# A minibinder against the repeat helices of a PRORP domain-containing protein

The binder covers a largely helical surface, where nonpolar side chains lie between polar and charged ones, on the pentacotripeptide-repeat region of a PRORP domain-containing protein from Trifolieae.

Target sequence: MHDRGQPPNVITYSSILDALFKNHQVDKAIELLAKIKDQGIQLNFYTYTILVRGLCKNGRIKDALEIYRELLIKGYHFDVKMYNVMIDGICNKGLFDEALSLMSKMEDNGCNPNCITYTTLIHALSKNGMNEKAVKLHHEMIARGLSYE

The 78-residue minibinder meets this surface with its first and second helices.

Starting sequence: SDDDEEDEDEEEIDLLLELAKKLNLLEELYQVIRDRNPERAEYLADEIDIIFKELKQGQSPEVLIEKVDNIYKKYAAQ

Backbone model:
């Protein structure tokens, strides 16, 4: 079911990109996006949230972060769910310093980490032998009154 | 052949872009029909939804382009 409240270009390109991500055709989605941009077709924040989620879910973290940075420059704000998807993807690539940096940046941008944010990082750090950092985050989570469930 | 795989990918991307432009025409047609015949517009929306479902299932863009052309002819005839 499409969101018919969006302009036709947004509906069409968002749906095709989403279909390609869902069928694991990530390289085709990225190449199609490049051609869309080359033709001067205007996309909006809704389309870009689909791109960031799809890229993260398919392990393309560098591409997702590039779009994220571009959107921040344009003044867009992400919710905690989007940050959690990005942090999870970064952790799965073993890029723990970058994941911790993104958690700090989400607070700077007015988005408070939640239980999922903390547990994602704590689990990834503990599993990879970074116990001192995991303990620090665990204490911080408790100090903030977040539940471990 | 293995060496032709990249050329086929570029051709498929061009077909996906063509498909997108044709689907955009259907979405515009939906907007035109919606105000005057909401029931007919809903049937068009259902047919558009089927195209996206087939794309998610891996259907060839070339096959889908032909289906979209037929849908456009059907609904533009009014």

All structures and binding outcomes here come from evaluating computed models of the interface, not from measurement. Each mutant is built on and compared with the current lead, initially the starting design. Substitutions always refer to the binder, and target residues are marked as such.

## The central surface

With E10Q, L17K and I48V, predicted affinity falls sharply. On helix 1, L17 rests against target L32 and Q39, which lysine only grazes, suggesting that a charge suits this partly nonpolar site poorly. Q10 replaces a like-charge pairing with target E31 by a hydrogen bond to target K35, but salt bridges to target K35 and R4 disappear elsewhere. Position 48 makes little contact either way.

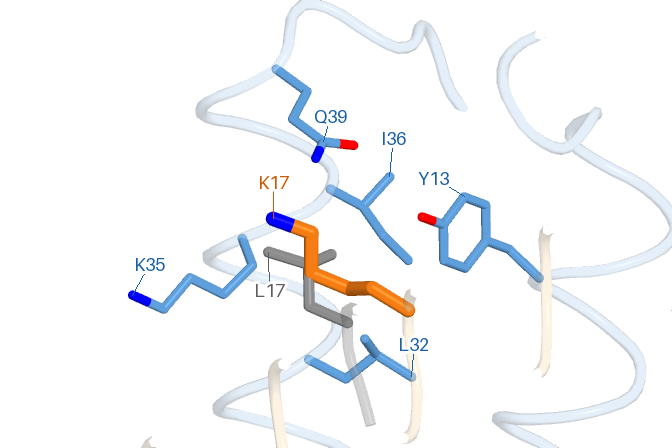
L17K beside target Y13, L32 and Q39, with the old side chain gray, the new one orange and target residues blue. Here and below, any dashes link polar atoms that lie close in one sampled model; a bond that most other predictions lack is treated as absent in the text.

The L16D, K21L, F52Y mutant is predicted to bind far less tightly than the current lead. Aspartate gives up the packing of L16 against target L20 and L32, plausibly a costly place for a charge. Position 21 loses its hydrogen bond to target Q39, while the ring at 52, on helix 2, trades target H2 and I16 for M1.

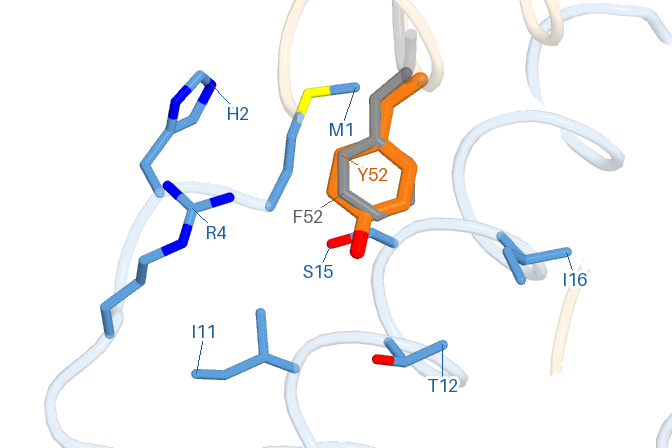
F52Y with target M1, H2, S15 and I16.

Once I13K, L17I and L55A are introduced, modelled binding becomes much looser. The original side chains cover target K28, E31 and K35 (from 13), L32 and Q39 (from 17), and I16 and A19 (from 55). The mutant cannot be placed reliably, perhaps because three nonpolar anchors change together.

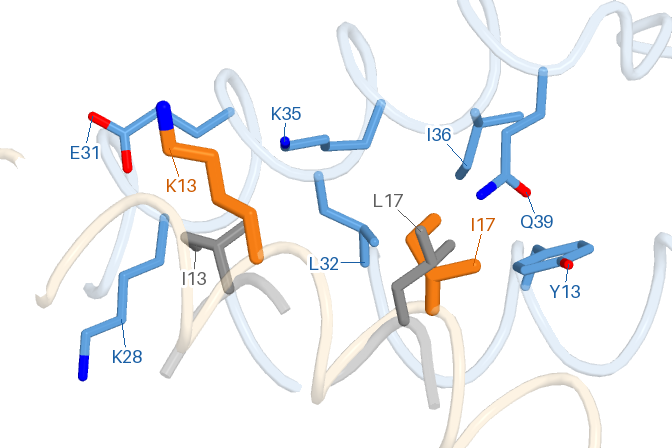
L17I and I13K with target K28, E31, L32, K35 and Q39.

With L17F alone, affinity is expected to stay about level. The ring keeps target L32 and Q39 and adds K35, I36 and I41, but binder I13 leaves target K35 and binder K21 loses its hydrogen bond. Gains and losses may cancel, and the starting design remains the current lead.

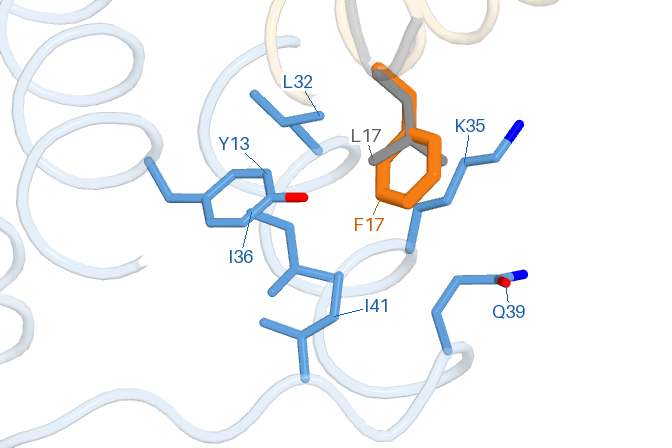
L17F with target L32, K35, I36, Q39 and I41.

The K21N, L23F, E28D mutant has much weaker predicted binding than the current lead. Farther along helix 1, F23 reaches target T12 as well as I16. However, the shorter residues at 21 and 28 let go of target Q39 and P8, and two salt bridges to target R4 vanish, which may outweigh that gain.

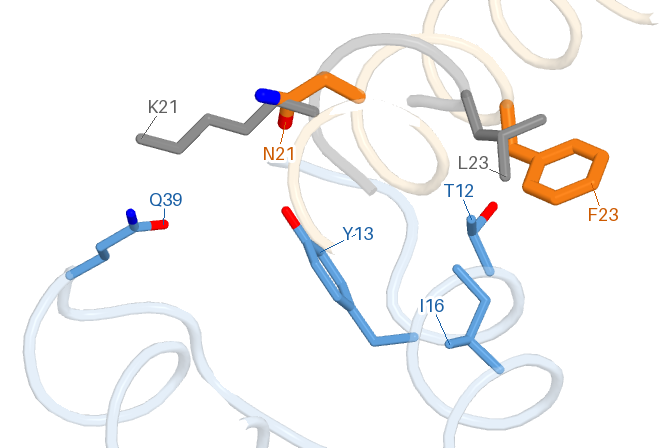
L23F and K21N with target T12, Y13, I16 and Q39.

## The target helix from T12 to N23

Once K56Y is made, the binder is predicted to hold the target more tightly. Lysine at this helix 2 position touches only target A19. Tyrosine lies against target D18, A19 and K22, hydrogen-bonds to D18, and makes a backbone hydrogen bond with target N23. A broad ring with a polar tip appears to suit this mixed surface, and K56Y is carried forward.

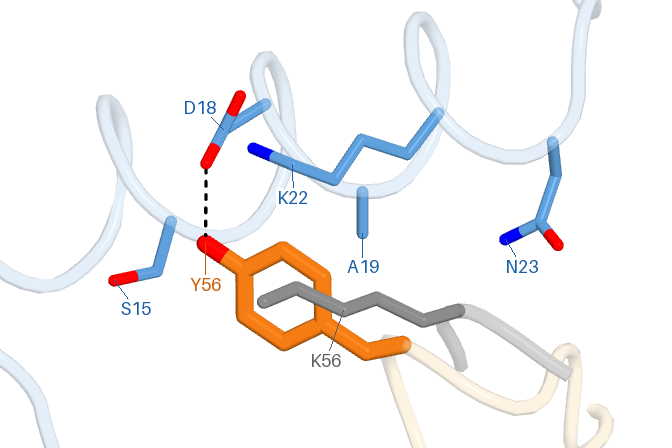
K56Y with target D18, A19, K22 and N23.

With A20L, affinity is expected to drop steeply. The alanine on helix 1 sits directly against target Y13, and the mutant has no dependable bound arrangement. There is probably too little room for leucine.

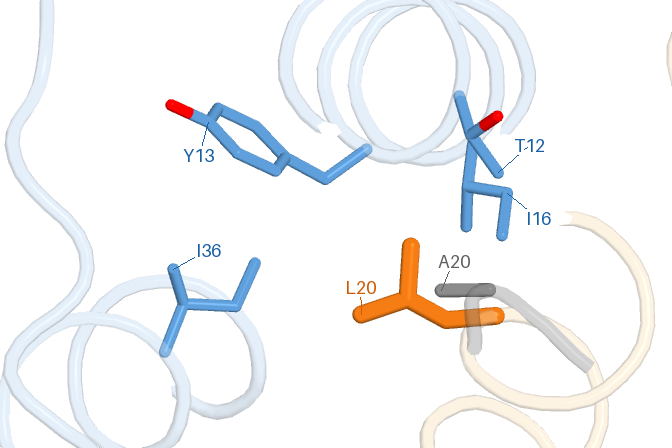
A20L with target T12, Y13 and I16.

The L16K mutant is computed to bind far more weakly than the current lead. Binder L16 contacts target L20, whereas the lysine version cannot be positioned with confidence. As with aspartate earlier, the likely difficulty is burying a charge against hydrocarbon.

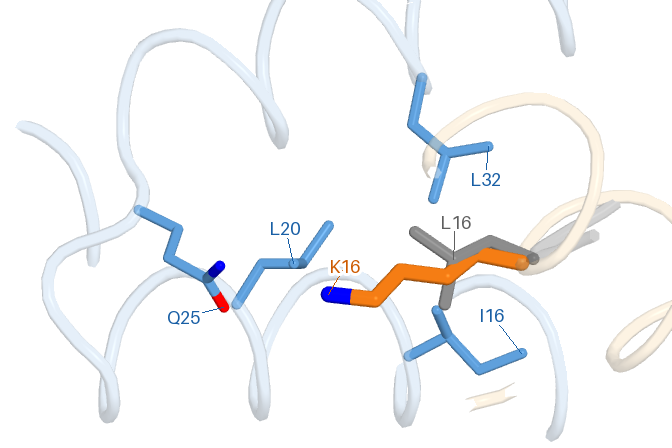
L16K with target I16, L20 and L32.

After L16M, Y30K and L55R, predicted binding is much looser. The replaced residues contact target L20 (from 16), R4 (from 30), and I16 and A19 (from 55), and no trustworthy complex emerges without them. Positive charges beside target R4 and over the nonpolar patch could both contribute.

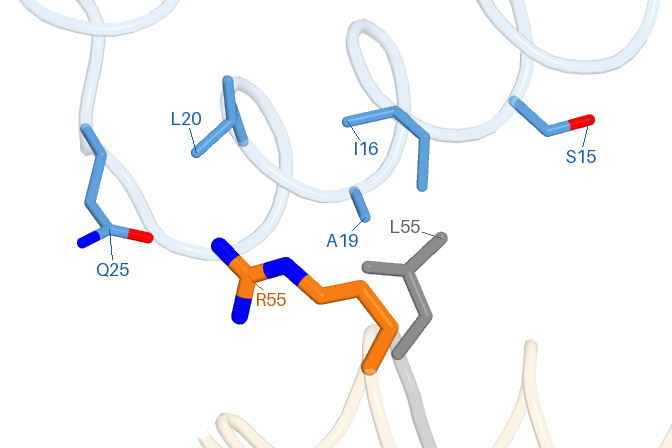
L55R with target I16, A19 and L20.

With A45D, F52Q and L55Q on helix 2, computed affinity decreases greatly. D45 gains a hydrogen bond to target H2, but the glutamines merely brush surfaces that F52 (target H2 and S15) and L55 (target I16 and A19) cover. One new polar contact seems a poor exchange for that packing.

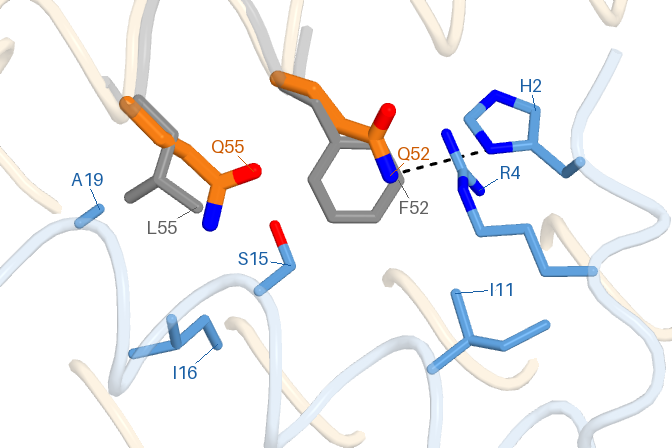
L55Q and F52Q with target H2, S15, I16 and A19.

The L16F, A20G, D49K mutant is predicted to bind more tightly than the current lead. F16 spans target I16, L20 and L32, where leucine reaches only L20. G20 has little contact, while binder L17 now settles against target Y13 with a backbone hydrogen bond, possibly using room freed by the missing methyl group. K49 has no stable partner. All three are kept, though their separate contributions are unknown.

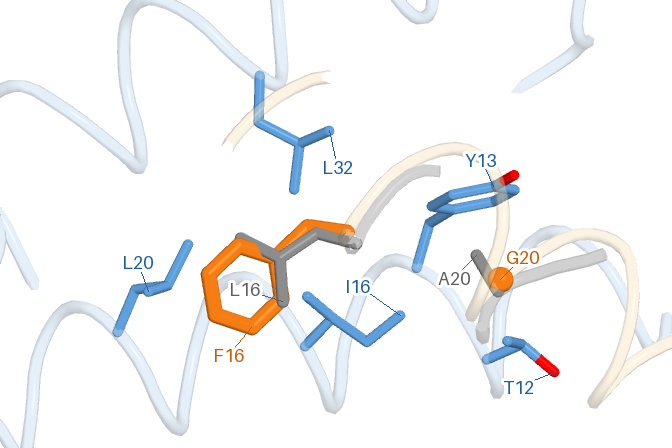
L16F and A20G with target Y13, I16, L20 and L32.

## Binder helix 1 and its polar neighbours

Once L17N, K21I and N24A are in place, modelled binding is far weaker. N17 hydrogen-bonds to target Y13 and Q39 but abandons the nonpolar target L32 and I36. I21 and A24 touch target P8 without the former hydrogen bonds to target Y13, Q39, N9 and T12. The polarity of these positions now seems mismatched to the surface opposite.

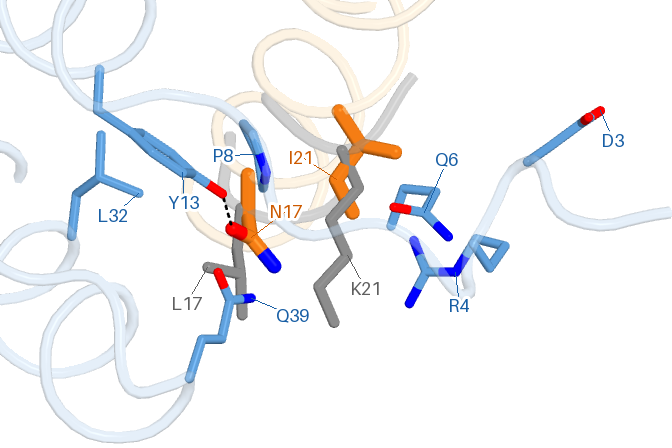
L17N and K21I with target P8, Y13, L32 and Q39.

With D9R, I13V and K21Q, affinity is expected to increase. D9 scarcely reaches the target, whereas R9 lies along target K28 and forms a salt bridge with target E31. V13 retains the partners of isoleucine, and Q21 keeps the backbone hydrogen bond with target Y13 while losing the bond to target Q39. The new charge pair is a plausible but unisolated cause, and binder E10 meanwhile loses a salt bridge to target K35. All three substitutions enter the current lead.

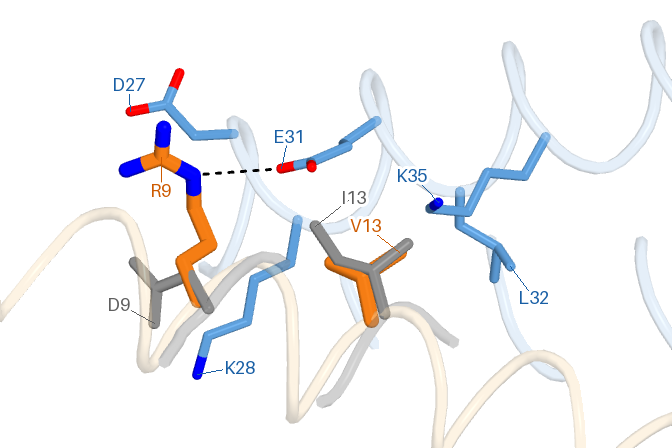
I13V and D9R with target K28, E31, L32 and K35.

The Q21N, N24F, L55K mutant is predicted to bind much less tightly than the current lead, and its placement is uncertain. Phenylalanine cannot reproduce the side-chain hydrogen bonds from N24 to target N9 and T12, and lysine would bring charge to target I16 and A19. Either could explain the decline.

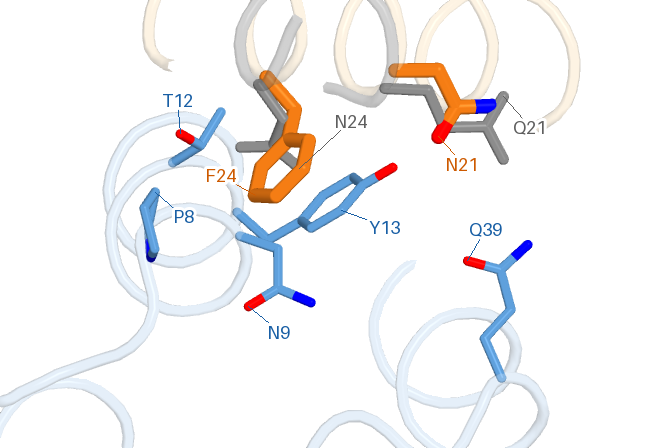
N24F and Q21N laid onto the earlier design's pose, with target N9, T12 and Y13.

After V13Y, L17V and L55T, computed binding loosens greatly, leaving no reliable new contacts to inspect. Tyrosine may crowd the site that valine occupies among target K28, E31, L32 and K35. The shorter, beta-branched residues at 17 and 55 may also fail to reach the leucines' partners.

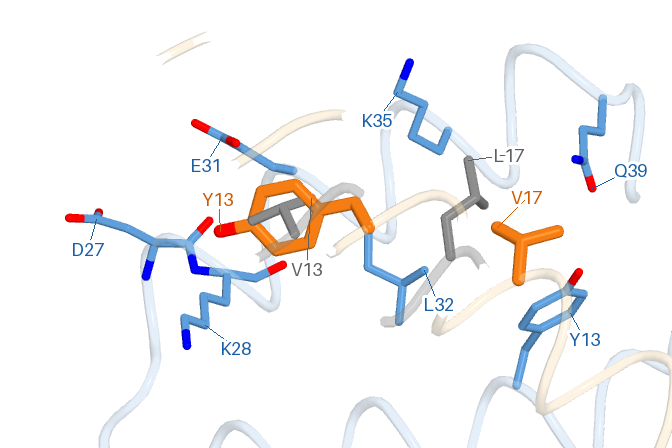
L17V and V13Y with target Y13, K28, E31, L32 and K35.

## The sites around target Q39 and A19

With L17F on the present background, predicted affinity is essentially unchanged. The ring again adds target I36 and I41 to the contacts of leucine, and binder position 13 again loses target K35. The extra bulk appears to be accommodated without net benefit, so L17 stays.

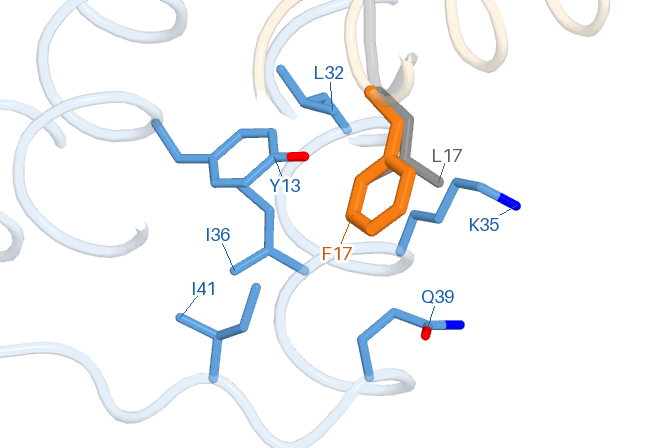
L17F with target Y13, K35, I36 and I41.

The L17F, E27F, A45M mutant is modelled to bind about as tightly as the current lead. F17 repeats the same exchange of contacts. Positions 27 and 45 have no steady partners beforehand, and afterwards F27 only skims target T12, which probably explains their lack of effect. None is retained.

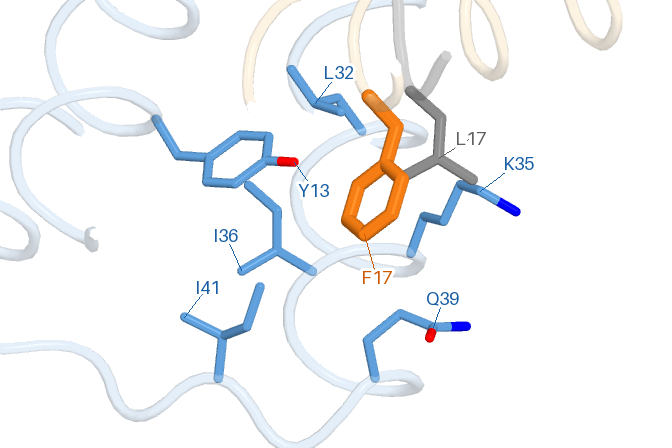
L17F with target L32, I36, Q39 and I41.

Once L19F, L55K and Y56V are introduced, the binder is expected to bind far more loosely, and the model yields no convincing complex. L19 is marginal to begin with, just reaching target I16. Lysine at 55 again would face nonpolar residues, and valine lacks the ring and hydroxyl with which Y56 engages target D18, A19 and K22.

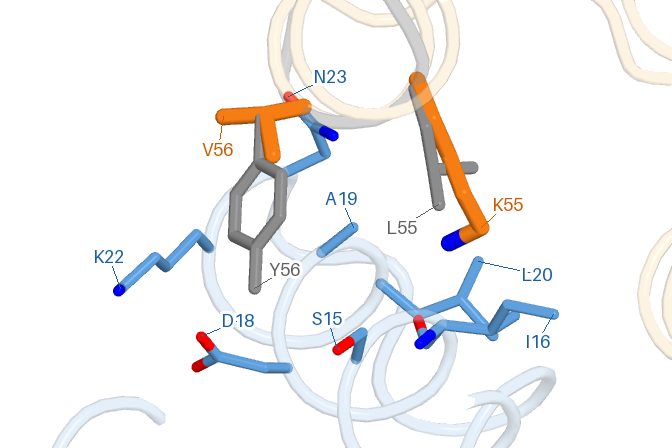
Y56V and L55K laid onto the earlier design's pose, with target I16, D18, A19 and K22.

## The whole interface

The best design carries D9R, I13V, L16F, A20G, K21Q, D49K and K56Y. Its interface is modelled with confidence, and its predicted binding is far better than that of the starting design.

Final sequence: SDDDEEDEREEEVDLFLELGQKLNLLEELYQVIRDRNPERAEYLADEIKIIFKELYQGQSPEVLIEKVDNIYKKYAAQ

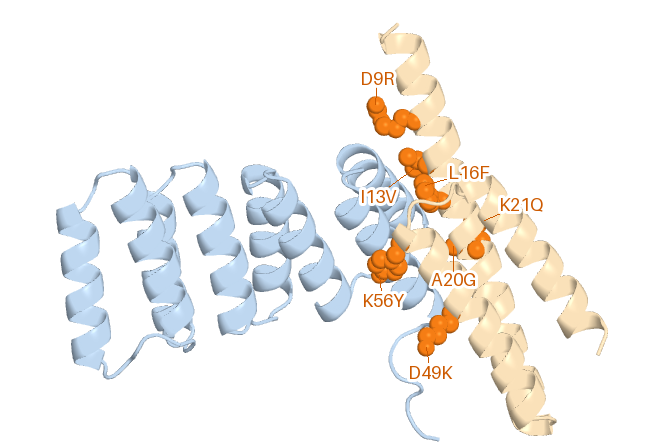
The final complex, with the target pale blue, the binder pale orange and side chains that differ from the start as orange spheres.

The predictions favor a nonpolar core: valine or isoleucine at binder position 13, phenylalanine at 16 over target I16, L20 and L32, leucine or phenylalanine at 17, and F52 and L55 along target S15, I16 and A19. Position 20 is best kept very small beside target Y13.

Around that core, they favor tyrosine at 56 reaching target D18, arginine at 9 opposite target E31, and asparagine at 24 bonding to target N9 and T12. Only the gain from Y56 is isolated by a single substitution; the other gains come from combinations. The predictions argue against charge at 16 and bulk at 20 and, on the evidence of combined substitutions, against polar or shortened side chains at 17 and 55 or removal of the hydrogen bonds at 24.